Designing a minibinder against a Streptomyces RelE/ParE family toxin

The target is a type II toxin-antitoxin system RelE/ParE family toxin from Streptomyces.

Target sequence: MSRRRLQYAPPADQARDAMETALRTRFDAGMRRLADDPYGHGSAAIDKDRERREATVAGVVIRYYVSESVLTVTVVRIVYF

Starting binder sequence: EPNWEGLSEWEKEEASDFLAMVMFLISLIESGHIPAPPKVLELAKKAKEELLNVKSFKEFKKVKKEFMEQLRKEAEKEQ

Computed backbone of the complex, before any changes:
Amino acid sequence: MSRRRLQYAPPADQARDAMETALRTRFDAGMRRLADDPYGHGSAAIDKDRERREATVAGVVIRYYVSESVLTVTVVRIVYF
Amino acid sequence: EPNWEGLSEWEKEEASDFLAMVMFLISLIESGHIPAPPKVLELAKKAKEELLNVKSFKEFKKVKKEFMEQLRKEAEKEQ
Repeated sequence: MSRRRLQYAPPADQARDAMETALRTRFDAGMRRLADDPYGHGSAAIDKDRERREATVAGVVIRYYVSESVLTVTVVRIVYF
Repeated sequence: EPNWEGLSEWEKEEASDFLAMVMFLISLIESGHIPAPPKVLELAKKAKEELLNVKSFKEFKKVKKEFMEQLRKEAEKEQ
């Protein structure tokens, strides 16, 4: 359904894997919605860099990059949860 | 690993995030997980090398801006 590929860089992927199963399920569902609208409500540009964003998904704060050039949303950091 | 002595802690955090994105992009292209023209891989590898050697946050921002612009142009032209 998403036109953008959702990717997790290794540190973020490790943090995602460490989530309790119920949380990870809700987080993954929210992330698929975010990938469909990565500039939408609840997402904010970091330091006026439109492509570097911060959002809260299922109570989990993340940092990610959006690249329209290669159609990806790359989570680079899970800041806390 | 990178010696970013000329960057503050906040600047190192931004640089680290961006470097992670570039390195992961290289990994995704090389493993075949995402398609990209060969030029895009070359640009990403060049950006990684430059990022490891930046001496200031100003230099970091220049490398980042140039790479992101080059990536956009190459992806659009390779359609």

Nothing here is measured in a lab: the structures and the effect of every mutation are computed predictions.

Step 1 makes p.Asp17Ile in the binder's first helix. The starting design, our current lead, cannot be placed reliably on the target, so its residues have no assignable contacts. Given this mutation, the variant is expected to fall short of the current lead in binding. It cannot be placed either, leaving the loss unexplained, and is dropped.

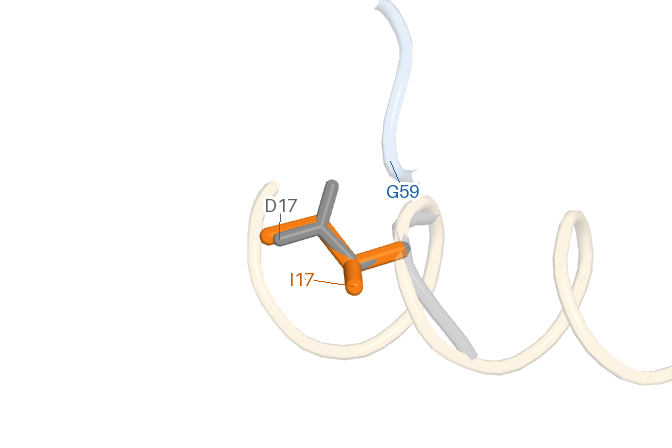
Binder p.Asp17Ile near target Gly59, with the old binder laid onto the new pose, the old side chain gray, the new one orange and the target blue. These views use one predicted model apiece and draw its polar contacts as dashes; a bond that most other predictions lack is treated as absent in the text.

Step 2 makes p.Phe24Tyr, adding a hydroxyl to a first-helix ring whose partners are unknown. If it is introduced, predicted binding stays about the same. No dependable pose emerges, and the binder keeps Phe24.

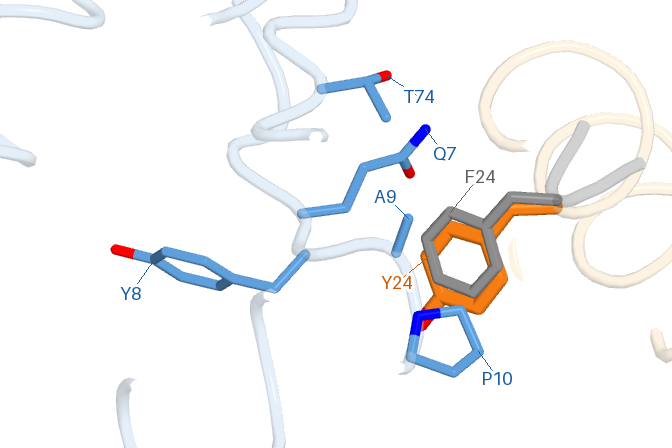
Binder p.Phe24Tyr with target Gln7, Tyr8, Ala9, Pro10 and Thr74.

Step 3 combines p.Asp17Met, p.Phe24Tyr and p.Leu28Asp, all at first-helix positions without assigned contacts. Together they are expected to weaken binding. The placement remains too uncertain to show why, and none is kept.

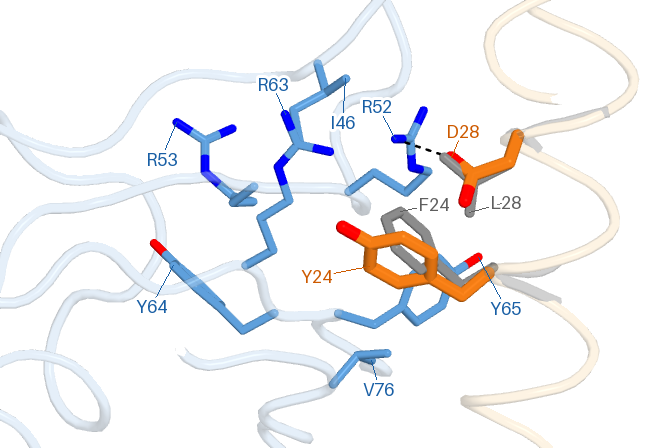
Binder p.Phe24Tyr and p.Leu28Asp, with the old binder laid onto the new pose, among target residues including Arg52, Arg63 and Tyr65.

Step 4 makes p.Glu13Thr and p.Glu14Asp in the first helix and p.Arg72Gly in the third, again without known prior contacts. Given these mutations, the variant is expected to roughly equal the current lead. It does take a definite pose: binder Asp14 forms a salt bridge with target Arg52 but lies near the like charge of target Asp47. Binder Thr13 grazes target Arg63 and Arg77, and binder Gly72 just reaches target Ser69. The current lead is unchanged.

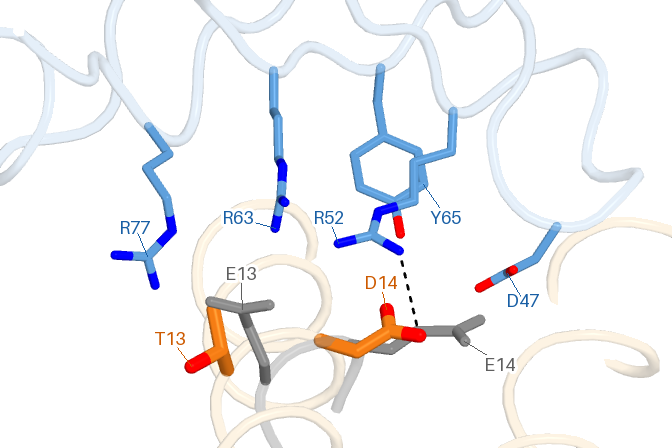
Binder p.Glu14Asp and p.Glu13Thr with target Asp47, Arg52, Arg63, Tyr65 and Arg77.

Step 5 tries p.Glu13Asp and p.Phe18Tyr in the first helix and p.Arg72Gln in the third, still on the unplaced starting design. If these are introduced, predicted binding weakens. There are no trustworthy contacts to interpret, and the set is discarded.

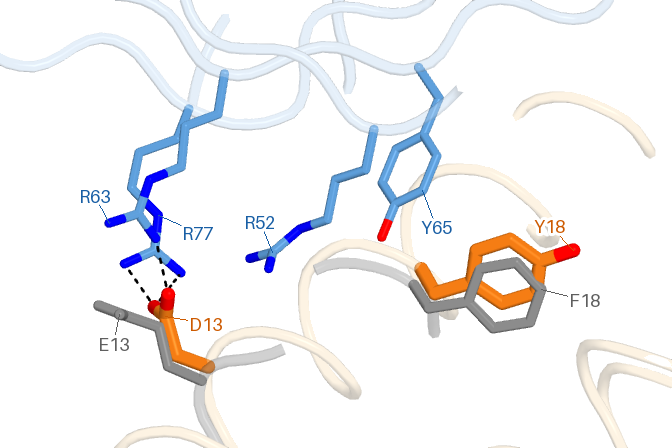
Binder p.Glu13Asp and p.Phe18Tyr with target Arg52, Arg63, Tyr65 and Arg77.

Step 6 joins p.Glu14Asp and p.Phe18Val in the first helix to p.Ile34Asp in the following loop, all with undefined prior contacts. The combination is expected to weaken binding. Without a settled pose the cause stays open, and the starting design remains the current lead.

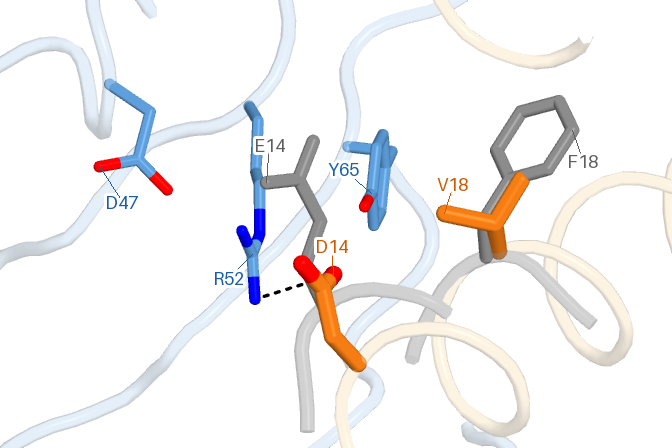
Binder p.Glu14Asp and p.Phe18Val with target Asp47, Arg52 and Tyr65.

Step 7 makes p.Trp10Lys in the first helix, p.Ile34Met in the loop and p.Met68Arg in the third helix, none of which has known partners beforehand. Given these mutations, the variant is expected to far surpass the current lead in binding. Binder Lys10 forms a salt bridge with target Asp47, binder Arg68 pairs with target Asp49 and Glu51, and binder Met34 rests against target Val70 and Thr72. The positive charges plausibly complement the target's acidic loop while the flexible methionine covers a less polar patch, though no single mutation can take the credit. All are carried forward in the new current lead.

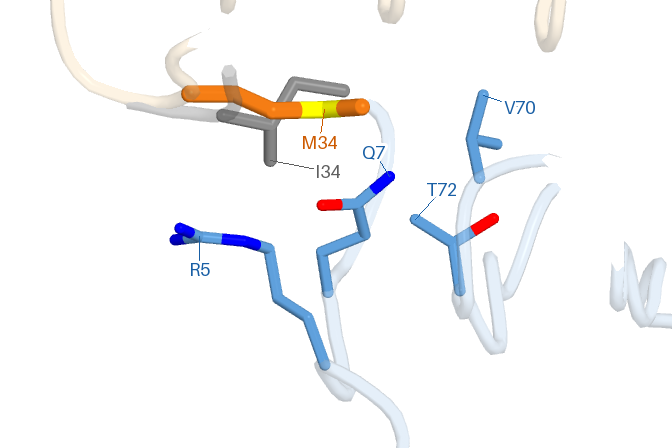
Binder p.Ile34Met with target Arg5, Gln7, Val70 and Thr72.

Step 8 pairs p.Phe18Ile with p.Arg68Lys. Binder Phe18 lies against target Tyr65, and binder Arg68 bridges target Asp49 and Glu51. If both mutations are introduced, predicted binding weakens sharply. The defined pose is lost, and neither is kept. Lysine retains the charge but lacks arginine's reach and broad guanidinium group, which may be needed to span neighboring carboxylates. The branched isoleucine could also contribute.

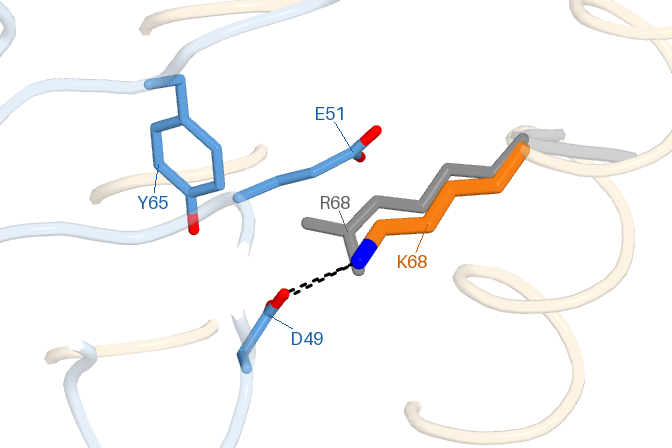
Binder p.Arg68Lys with target Asp49, Glu51 and Tyr65.

Step 9 makes p.Met21Tyr in the first helix, where the methionine touches target Tyr65 and Thr74. This mutation is expected to improve binding. The tyrosine keeps the same partners, and binder Phe24 now also reaches target Thr74. A broad, rigid ring probably covers this face of the target's strands better than a thin, flexible chain. The variant becomes the current lead.

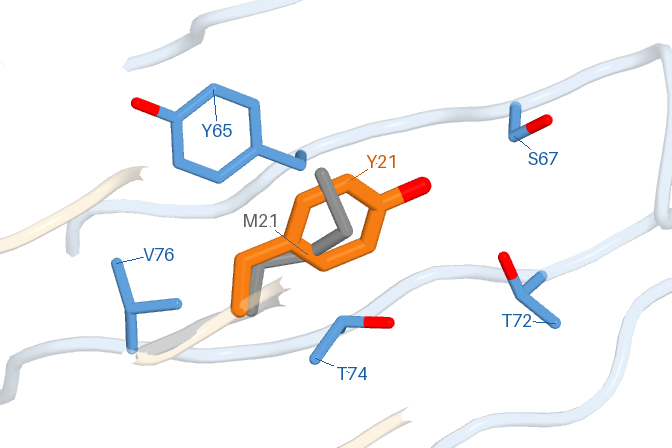
Binder p.Met21Tyr with target Tyr65, Ser67, Thr72, Thr74 and Val76.

Step 10 makes p.Phe18Glu, replacing the ring that leans on target Tyr65 with an acid. Given this mutation, the variant is expected to bind about as well as the current lead. Binder Glu18 hydrogen bonds to target Tyr65, including through the backbone, but sits near the negative target Asp49, and binder Glu14 loses its salt bridge to target Arg52. Gains and costs may cancel. The mutation is not kept.

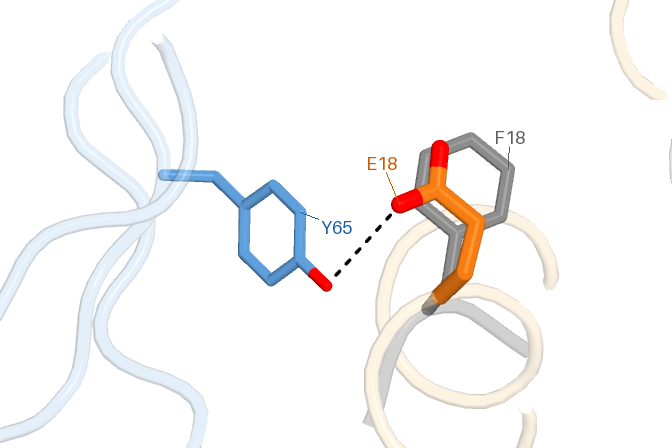
Binder p.Phe18Glu with target Tyr65.

Step 11 combines p.Asp17Asn, p.Met34Phe and p.Ala75Ile. Binder Asp17 forms salt bridges with target Arg52, Arg63 and Arg77 and touches target Val76. Binder Met34 covers target Val70 and Thr72, while binder Ala75, in the third helix, meets target Ser69. If these mutations are introduced, predicted binding falls steeply. No reliable pose remains, and the set is dropped. Removing the charge facing an arginine cluster is a likely cost, but the bulkier residues at binder positions 34 and 75 might also fit poorly.

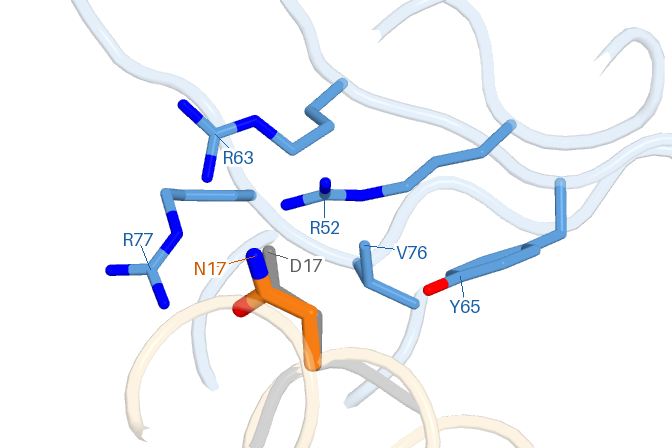
Binder p.Asp17Asn, with the variant laid onto the earlier pose, beside target Arg52, Arg63, Tyr65, Val76 and Arg77.

Step 12 makes p.Phe18Tyr along with p.Val40Lys and p.Leu43Val in the second helix. Binder Phe18 touches target Tyr65, binder Val40 touches target Val70, and binder Leu43 has no consistent target partner. These mutations are expected to leave binding about as it is. The new tyrosine and lysine keep their predecessors' contacts, and the new valine also lacks a steady partner. Binder Asp17 loses its bridge to target Arg52, and binder Phe24 and Leu28 part from target Thr74 and Gln7, respectively. The contacts do not explain why these losses cost so little. The current lead stands.

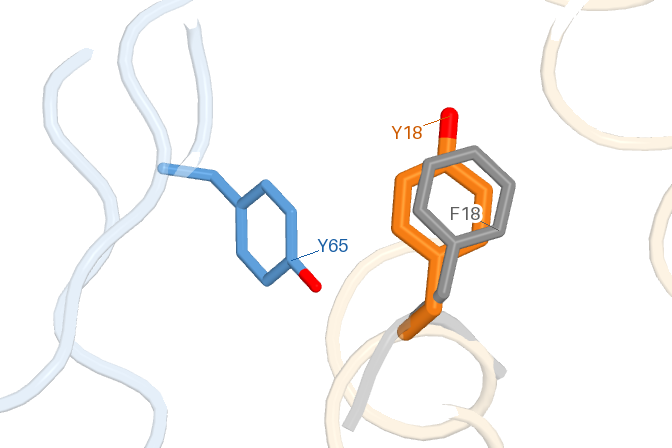
Binder p.Phe18Tyr with target Tyr65.

Step 13 pairs p.Phe18Met with p.Phe24Ile. Binder Phe18 contacts target Tyr65, and binder Phe24 spreads over target Gln7, Tyr8, Ala9, Pro10 and Thr74. Given these mutations, the variant is expected to surpass the current lead in binding. Binder Met18 makes a backbone hydrogen bond with target Tyr65, binder Ile24 touches only target Ala9, and binder Met34 gains contact with target Arg5. Slimmer side chains may let the binder settle more comfortably, although their separate effects are unknown. Both pass into the current lead.

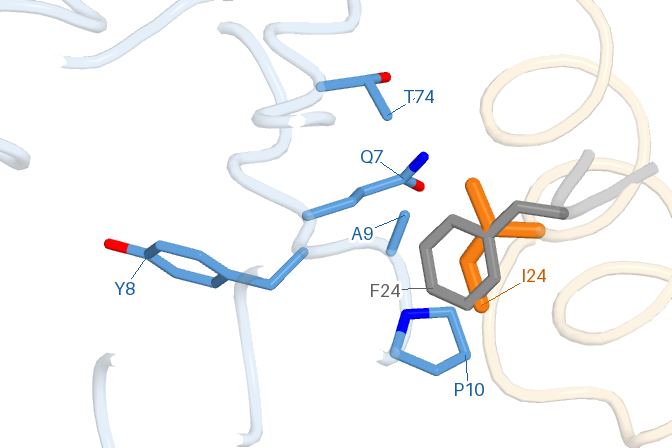
Binder p.Phe24Ile with target Gln7, Tyr8, Ala9, Pro10 and Thr74.

Step 14 makes p.Glu13His, p.Arg68Lys and p.Ala75Leu. Binder Glu13 forms a salt bridge with target Arg63 and lies against target Arg77, binder Arg68 engages target Asp49 and Glu51, and binder Ala75 meets target Ser69. If these mutations are introduced, predicted binding weakens greatly. The variant cannot be placed with confidence and is discarded. Lysine at binder position 68 and extra bulk at 75 each accompany a large loss again, but neither is tested alone, and removing the glutamate's charge may matter too.

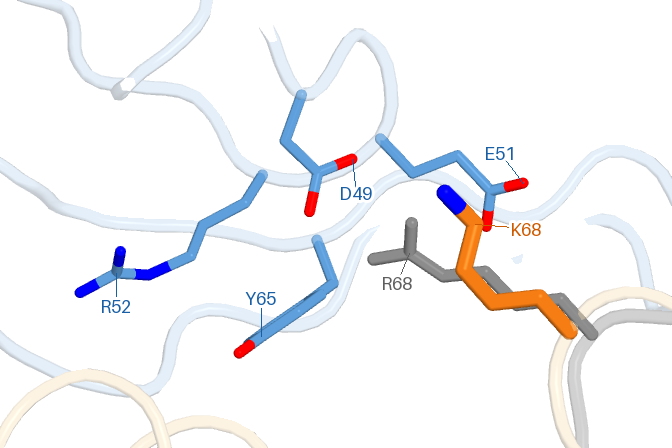
Binder p.Arg68Lys, with the variant laid onto the earlier pose, beside target Asp49, Glu51, Arg52 and Tyr65.

Step 15 makes p.Tyr21Ala, where the tyrosine lies across target Tyr65 and Thr74. This mutation is expected to weaken binding severely. The pose becomes uncertain, and the binder keeps Tyr21. Since tyrosine also outperforms methionine in the predictions, this position probably needs a large side chain to fill the space against the target's strands.

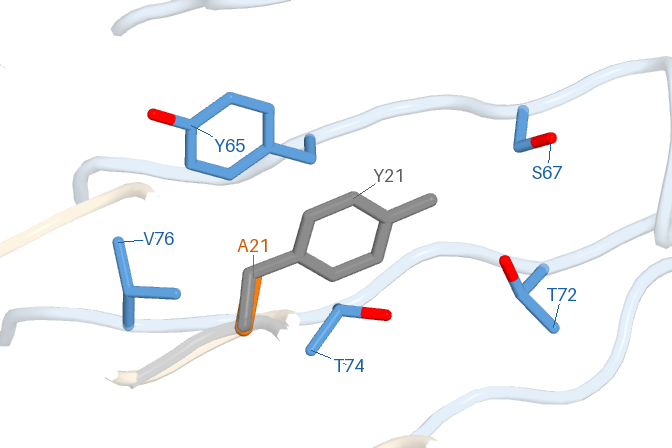
Binder p.Tyr21Ala, with the variant laid onto the earlier pose, beside target Tyr65, Ser67, Thr72, Thr74 and Val76.

Step 16 makes p.Met34His in the loop, where the methionine nestles against target Arg5, Val70 and Thr72. Given this mutation, the variant is expected to fall far short of the current lead in binding. It has no dependable pose and is dropped. A rigid, polar imidazole probably cannot reproduce methionine's adaptable nonpolar contact.

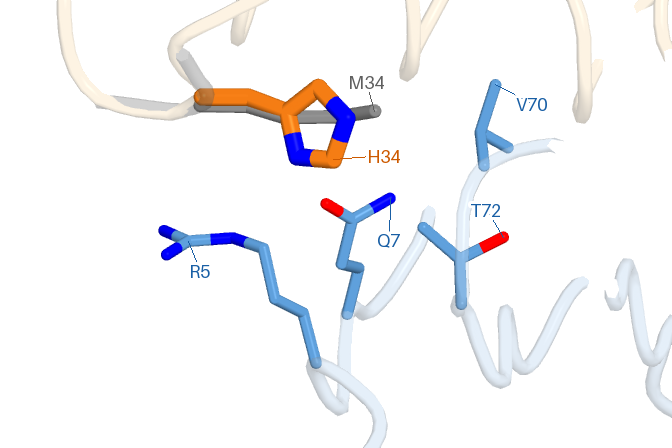
Binder p.Met34His, with the variant laid onto the earlier pose, beside target Arg5, Gln7, Val70 and Thr72.

The best design overall comes from step 13 and carries p.Trp10Lys, p.Phe18Met, p.Met21Tyr, p.Phe24Ile, p.Ile34Met and p.Met68Arg. Its interface is confidently modelled, and it is predicted to bind far better than the start.

Final binder sequence: EPNWEGLSEKEKEEASDMLAYVMILISLIESGHMPAPPKVLELAKKAKEELLNVKSFKEFKKVKKEFREQLRKEAEKEQ

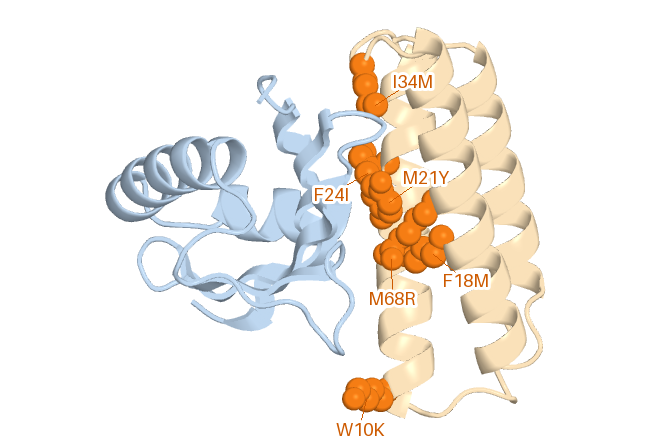
The final complex, with the target pale blue, the binder pale orange and the side chains that differ from the start as orange spheres.

Against this target, the predictions favor close packing on the strands, flanked by complementary charges. The clearest evidence, from single mutations, supports a large aromatic residue at binder position 21 against target Tyr65 and Thr74, and a flexible nonpolar one at binder position 34 against target Arg5, Val70 and Thr72. Binder Leu28, Val40 and Leu71 extend the modelled packing. Methionine at binder position 18 and isoleucine at 24 are favored as a pair, though 18 tolerates quite different side chains.

The favored charges rest on combined mutations and modelled contacts. Binder Lys10, Lys64 and Arg68 face the acidic loop of target Asp47, Asp49 and Glu51, while binder Glu13, Glu14 and Asp17 face the cluster of target Arg52, Arg63 and Arg77. In the binder, the predictions argue against alanine at 21 and histidine at 34 and, less certainly, against removing the charge at 17, exchanging arginine for lysine at 68 or enlarging the alanine at 75.